User: The target is a beta/gamma crystallin from Actinomycetes, possibly a single domain of it.

Target sequence: MRRTATALGCLALATALPVASAAPAQAAQGTLTVGFQRFENPSGCYTASLWPMSVQNDADTRAVVYSGPDCTGEQVGVVEPGESGVFEFGTSVRID

Starting nanobody: EVQLVESGGGLVQAGGSLRLSCVASGIIDPNGLMAWYRQPPGNERDWVATIFKTRTFYADSVKGRFTVSRDNAKNTLYLQMNSLEPEDTATYYCWDQRLQIWGQGTLVTVSS

A model of the two together, with the target as the first chain:
Amino acid sequence: MRRTATALGCLALATALPVASAAPAQAAQGTLTVGFQRFENPSGCYTASLWPMSVQNDADTRAVVYSGPDCTGEQVGVVEPGESGVFEFGTSVRID
Amino acid sequence: EVQLVESGGGLVQAGGSLRLSCVASGIIDPNGLMAWYRQPPGNERDWVATIFKTRTFYADSVKGRFTVSRDNAKNTLYLQMNSLEPEDTATYYCWDQRLQIWGQGTLVTVSS
């Protein structure tokens, strides 16, 4: 007569971590100039430092200008690589 | 090294006119953003006018009286100032966005 061993312990440890393979946010290569400030290899959102908002895009990806702070609100313009723009209603610019 | 040199300032009676020039000593972007700023005595530098390509923008205090323009063949930015008022008394500076450089300024004094 042997007593039952409760062998509950088979943890399927297949909590495979979801590989969050979000590609790392690739910084643009080059320079984004917003008003009086230059940003090398820019990534993210940049707020205007003067009015009218001025953007010089010497980077290799497009920059998107927004009406609100922190790249909120409506898109009011785009500055393609090698271009510049002035935006009377721009408050922030995003470049990835 | 590129330098900006303003000229054309001076003493003028209220109601008069002046034309300021800003000459660049080297290569600038002919379609780039350039601007005029002014610093009244004892005050901070205030924006006056901007040119980008063919578009122009003005502070409310100078609209209708001042005109910014440029002559790319001469590498020169202009500010035509008409109907001058004593409140326009300031040192006027030009600025180039791409190079992030300022001129040394030219003094405009408007007497009543």
């Amino acid at each position: 007569m042997r007593r039952t061993a409760t062998a509950l312990g088979c943890l399927a440890l297949a909590t495979a971590l979801p590989v969050a393979s979000a590609a790392p946010a690739q910084a643009a290569q080059g320079t984004l100039t917003v008003g009086f400030q230059r940003f090398e290899n820019p990534s993210g959102c940049y707020t205007a430092s003067l009015w009218p908002m001025s953007v010089q895009n010497d980077a290799d990806t497009r920059a998107v200008v927004y009406s609100g702070p922190d790249c909120t609100g409506e898109q009011v313009g785009v500055v393609e690589p090698g271009e510049s723009g002035v935006f009377e209603f721009g408050t922030s610019v995003r470049i990835d | 090294e590129v330098q900006l040199v303003e000229s054309g300032g001076g003493l003028v009676q209220a109601g008069g006119s002046l034309r300021l020039s800003c000459v660049a000593s080297g290569i600038i972007d002919p379609n780039g953003l350039m601007a005029w700023y002014r610093q009244p005595p004892g005050n901070e530098r205030d924006w006056v006018a901007t040119i980008f390509k063919t578009r122009t923008f003005y502070a409310d205090s100078v609209k209708g009286r001042f005109t910014v323009s440029r002559d790319n063949a001469k590498n020169t930015l202009y500010l035509q100032m008409n109907s001058l008022e004593p409140e326009d008394t300031a040192t006027y500076y030009c600025w180039d966005q791409r190079l992030q450089i300022w001129g040394q300024g030219t003094l405009v004094t408007v007497s009543s």

How does the nanobody sit?

Reply: All structures and outcomes here are computed predictions, with nothing measured experimentally. Numbering is sequential along each chain, not by an antibody scheme.

The binder's CDR3 lies along the target's T33 to R38 stretch and reaches its S54, Q56 and D58. Framework residues Y37 and W102 meet target F36, while W47 meets target W51 and P52. CDR2 covers the target's S84 to E88 region, and L33 of CDR1 rests on target V86.

User: Do R55Q and R98K together make this a better binder?

Reply: No, a worse one is predicted. In CDR2, Q55 loses arginine's hydrogen bond to the target's V86 backbone. In CDR3, K98 bonds to the backbone of target Q56 but gives up arginine's contacts, including a salt bridge to target D58. Either substitution could be responsible. The starting sequence remains the working design.

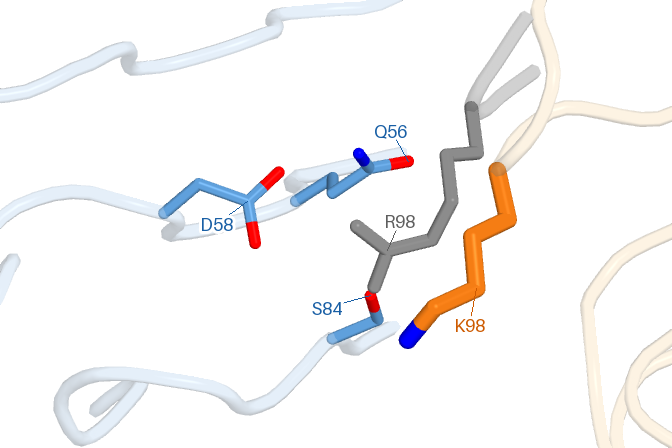
R98K near target Q56, D58 and S84, with the old side chain gray, the new one orange and target residues blue. Dashes in these pictures mark polar contacts in a single prediction; some don't hold up in repeat predictions, and the text doesn't count them.

User: Say what L33F does to the interaction with the target.

Reply: It is predicted to tighten it greatly. Leucine touches only target V86, whereas phenylalanine also reaches target S54. Binder F57 gains contact with target W51, and binder W95 with target L50, so the larger ring probably fills spare room and settles its neighbours. L33F enters the working design.

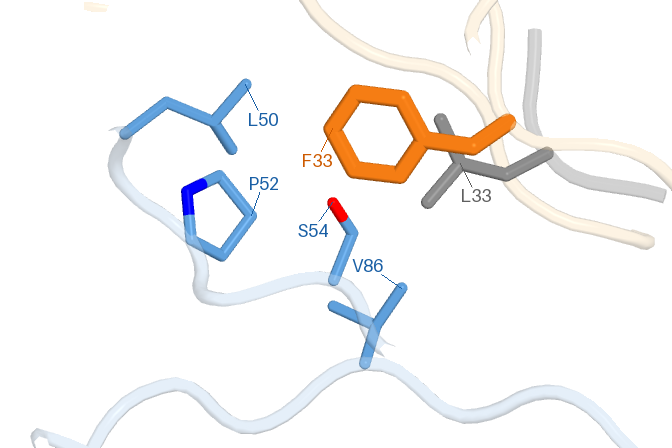
L33F with target L50, P52, S54 and V86.

User: Predict the outcome of Q97L with L99D on complex formation.

Reply: It is predicted to be strongly disfavoured, with no reliable pose. In CDR3, Q97 hydrogen-bonds to the target's G35 and S54 backbones and S54 side chain, which leucine's side chain cannot do. L99 only grazes target R38. That makes position 97 the likelier cause, though the pair doesn't prove it. Neither is kept.

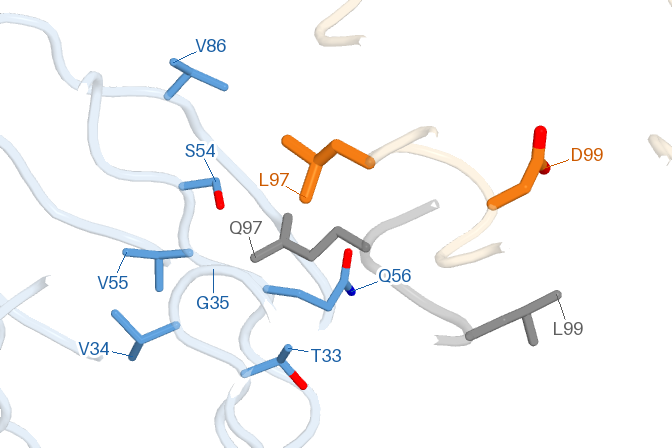
Q97L and L99D with target residues including T33, G35 and S54.

User: Does R55Q alone improve the binder?

Reply: No, it is predicted to be about the same. In the working design, R55 only brushes target V86 and E88, so little seems lost when glutamine makes no lasting contact. R55 stays.

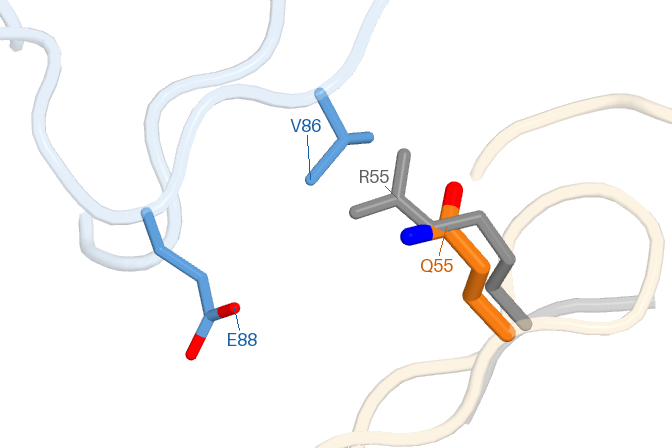
R55Q beside target V86 and E88.

User: What does T50F do to the interaction?

Reply: It is predicted to loosen it greatly. The binder's T50, in CDR2, rests against target P52, and phenylalanine there yields no dependable placement. The ring is probably too bulky for the space, and it is discarded.

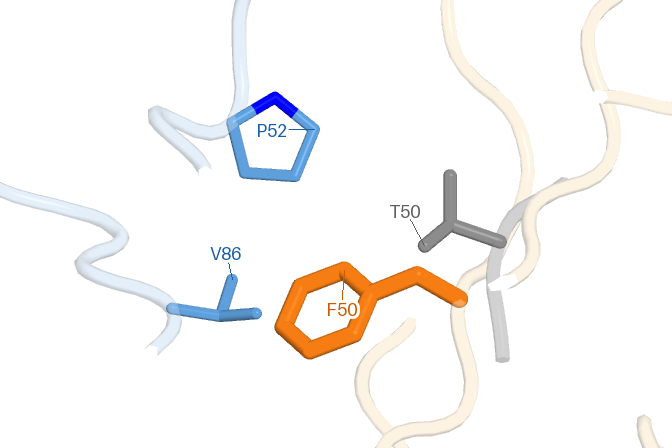
T50F near target P52 and V86.

User: Predict how Q97E affects complex formation.

Reply: It is predicted to be strongly disfavoured. Glutamate keeps most of glutamine's contacts but loses the hydrogen bond to the target's S54 backbone, and binder W95 slips off target G35 and L50. The two side chains have similar shapes, so the site probably needs glutamine's hydrogen-bond donor or dislikes a negative charge. Q97 stays.

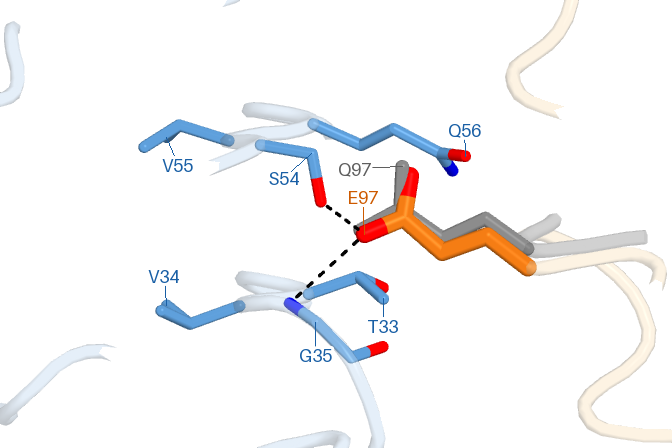
Q97E with target residues including T33, G35 and S54.

User: With F33 in place, do R55Q and R98K make a better binder?

Reply: No, the prediction is a worse one. K98 keeps arginine's contacts with target R38 and Q56 but lacks the salt bridge to D58, and binder F57 leaves target W51. Since R55Q alone changes little, R98K is the likely cause. Lysine has the charge, but perhaps not arginine's reach or geometry. The pair is dropped.

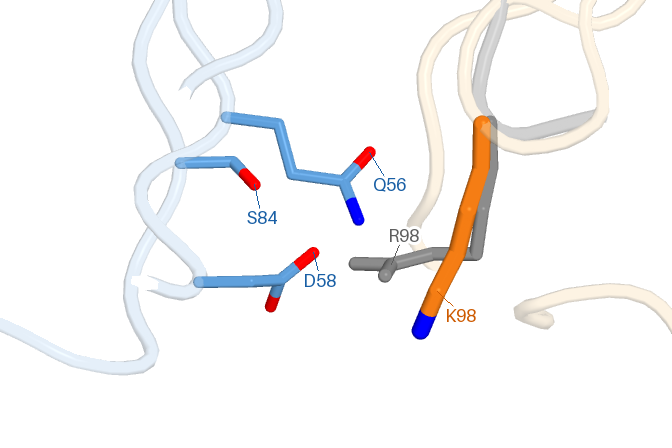
R98K with target Q56, D58 and S84.

User: Say what F57N with Q97V does to the interaction.

Reply: It is predicted to loosen it greatly, leaving the pose uncertain. Asparagine replaces a CDR2 ring that lies against target W51, P52, V86 and E88, while valine removes the hydrogen-bonding amide at binder position 97. Either loss could suffice, and neither substitution is kept.

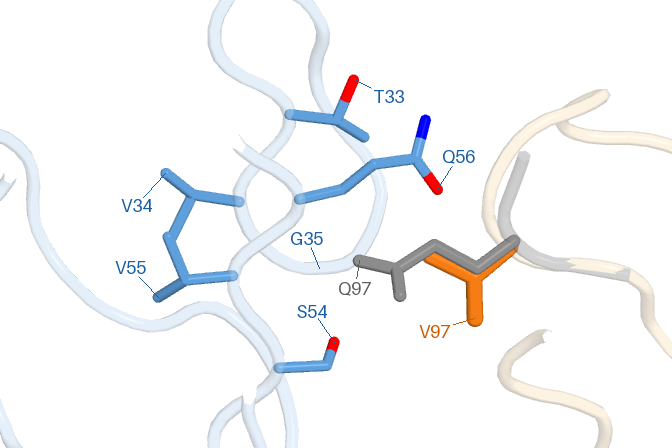
Q97V, laid onto the earlier design's pose, with target residues including T33, G35 and S54.

User: What is the outlook for complex formation with Q100W?

Reply: It is predicted to be strongly disfavoured. In CDR3, Q100 hydrogen-bonds to the target's G35 backbone and lies against its F36 and R38. Tryptophan adds contact with target T33 and Q37 but loses that bond, and binder W95 and F57 both shed contacts. The extra surface apparently cannot make up for this, so Q100 stays.

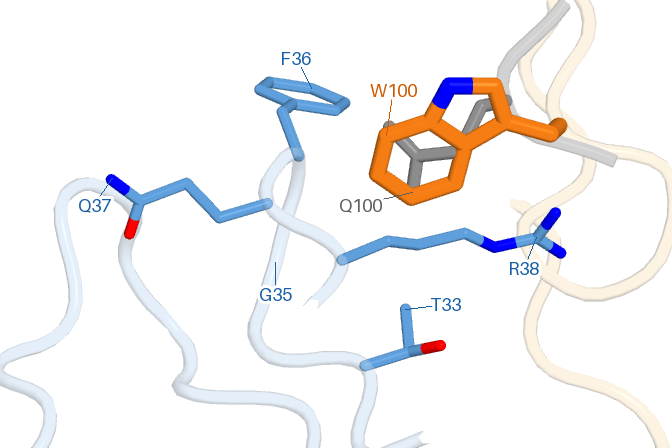
Q100W with target T33, G35, F36, Q37 and R38.

User: Do Q97E and L99Y make this a better binder?

Reply: No, a far worse one is predicted, without a trustworthy pose. Q97E is already damaging alone, so it may explain the result. Tyrosine at binder position 99, near target R38, brings no rescue, though its own effect is unknown. Both are set aside.

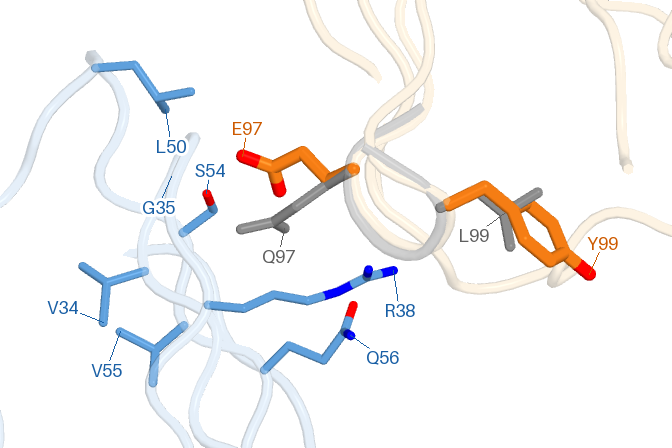
Q97E and L99Y, laid onto the earlier design's pose, with target residues including G35, R38 and S54.

User: What do R55L and Q100V do to the interaction?

Reply: They are predicted to loosen it greatly, and no convincing arrangement emerges. R55 has only a light hold on the target, whereas valine cannot reproduce Q100's side-chain hydrogen bonding at target G35. Suspicion falls on Q100V, though it isn't isolated. The working design is unchanged.

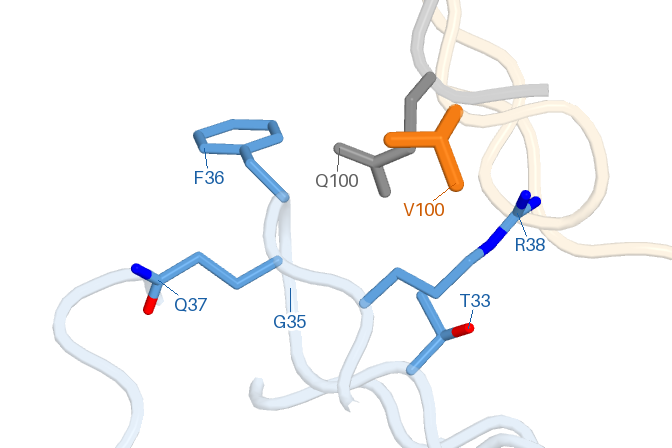
Q100V with target residues including G35, F36 and R38.

User: Predict the outcome of T50S with L99S on complex formation.

Reply: It is predicted to be favoured. Binder S50 gives up threonine's contact with target P52, as does binder W47, while binder F33 now reaches that proline. Q97 also packs against target S54, and S99 grazes target R38 much as leucine does. The smaller residue at 50 may make room for the F33 ring, but neither substitution can be credited alone. Both join the working design.

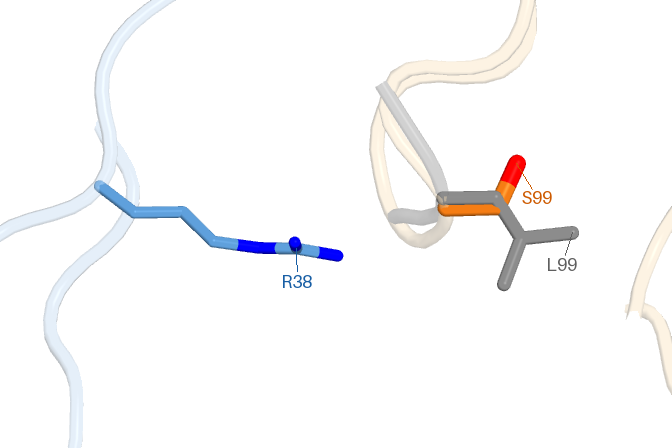
L99S beside target R38.

User: Do R98S and S99N improve the binder?

Reply: No, it is predicted to be far worse. S98 keeps the backbone bond to target R38 and hydrogen-bonds to target Q56, but has no salt bridge to D58. Binder R55 also loses the salt bridge to target E88 that it makes in the working design, although W47 regains target P52. N99 still only skims target R38, so R98S looks the likelier cause. Neither is kept.

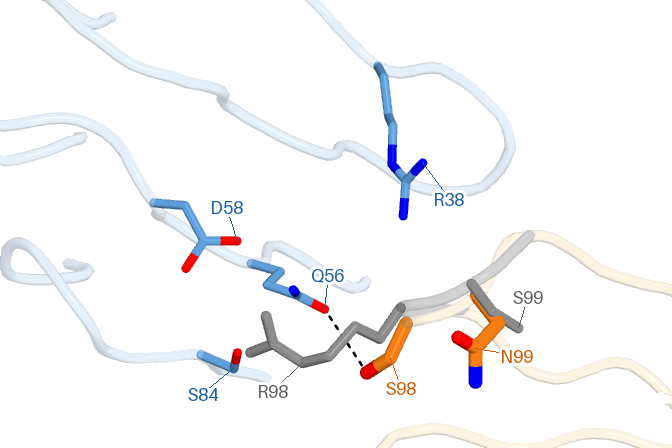
R98S and S99N with target R38, Q56, D58 and S84.

User: Say what F52I does to the interaction.

Reply: It is predicted to loosen it greatly. The binder's F52, in CDR2, lies across target S84, G85 and V86, and with isoleucine there is no credible pose. Glycine leaves the strand's backbone exposed, which probably suits a flat ring better than a branched chain. F52 stays.

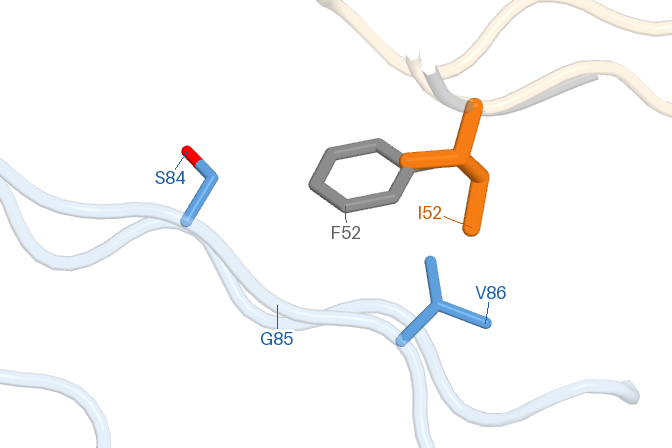
F52I, laid onto the earlier design's pose, with target S84, G85 and V86.

User: Predict how F57V affects complex formation.

Reply: It is predicted to be strongly disfavoured, with no settled placement. Valine is hydrophobic but probably too small to span the target's W51, P52, V86 and E88 as the ring does. F57 stays.

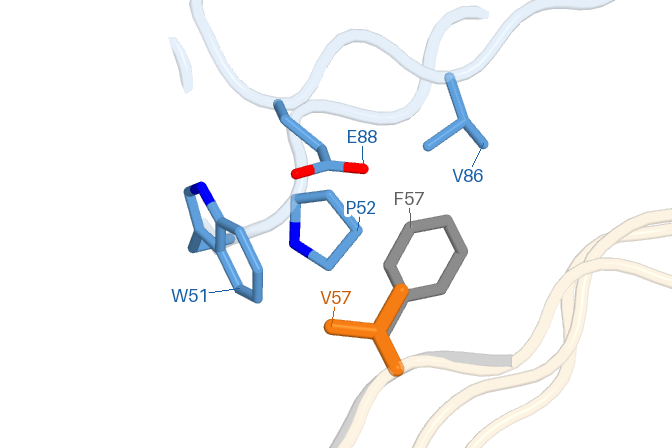
F57V, laid onto the earlier design's pose, with target W51, P52, V86 and E88.

User: Does R98H make a better binder?

Reply: No, a far worse one is predicted. Histidine keeps the backbone bond to target R38 and adds a hydrogen bond to target Q56. Being shorter and mostly uncharged, it forms no salt bridge to target D58. That loss is shared with lysine and serine here and probably explains the result. R98 stays.

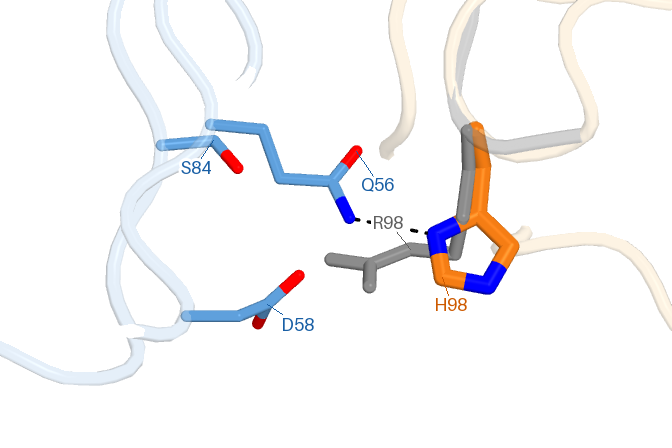
R98H with target Q56, D58 and S84.

User: What does N31S do to the interaction?

Reply: It is predicted to loosen it greatly. Neither residue at this CDR1 position has lasting contact with the target, so the contacts don't explain it. An effect on loop shape is only a guess. N31 stays.

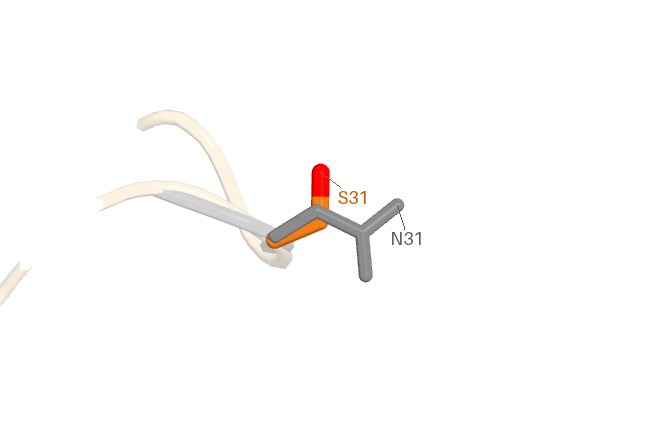
N31S, with the old binder laid onto the new pose and no target residue close enough to draw.

User: Predict the outcome of F52L on complex formation.

Reply: It is predicted to be strongly disfavoured, and no reliable pose is found. Like isoleucine, leucine offers no flat face to the target's S84 to V86 stretch, suggesting that hydrophobicity alone is insufficient. F52 stays.

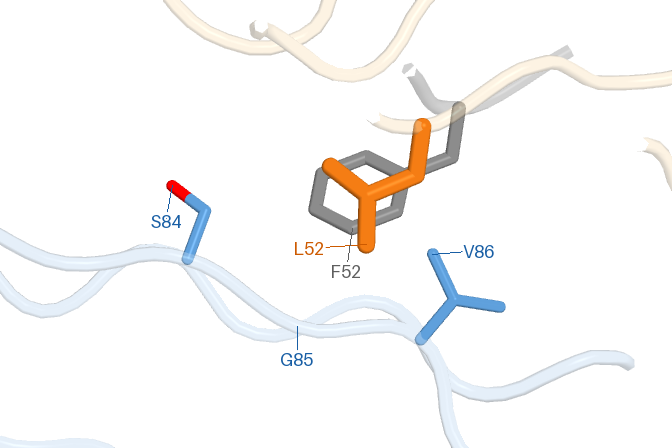
F52L with target S84, G85 and V86.

User: Which design is best overall, and what does this target want?

Reply: The best carries L33F, T50S and L99S. It is predicted to bind far better than the start, with a confidently modelled interface.

Final sequence: EVQLVESGGGLVQAGGSLRLSCVASGIIDPNGFMAWYRQPPGNERDWVASIFKTRTFYADSVKGRFTVSRDNAKNTLYLQMNSLEPEDTATYYCWDQRSQIWGQGTLVTVSS

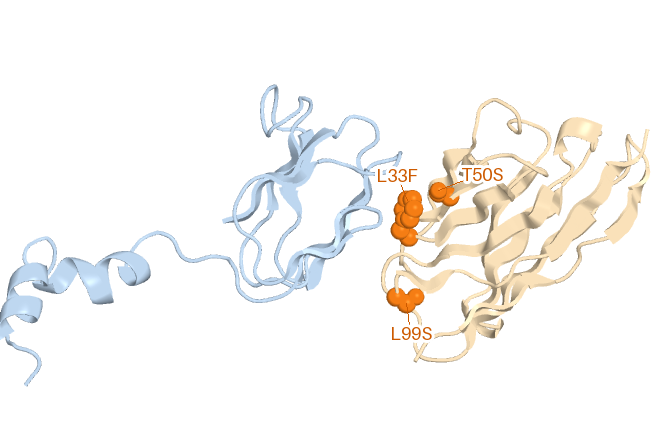
The final complex, with the target pale blue, the binder pale orange and side chains that differ from the start as orange spheres.

The predictions favour aromatic rings at binder positions 33, 52 and 57, clustered around target V86. F33 also covers target L50, P52 and S54, F52 lies over target S84 and G85, and F57 reaches target W51 and E88. Binder Y37, W95 and W102 surround target F36, though these three are never varied.

In CDR3, they favour precise polar partners: glutamine at 97 for target G35 and S54, glutamine at 100 for the target's G35 backbone, and arginine at 98 for target D58. Serines at binder positions 50 and 99 help as a pair. Position 55 tolerates glutamine in the one background where it is tried alone, although R55 pairs with target E88 in the final design.

The predictions argue against aliphatic replacements for the binder's F52 and F57, bulky rings at its positions 50 and 100, and even conservative-looking substitutions such as Q97E, R98K and N31S.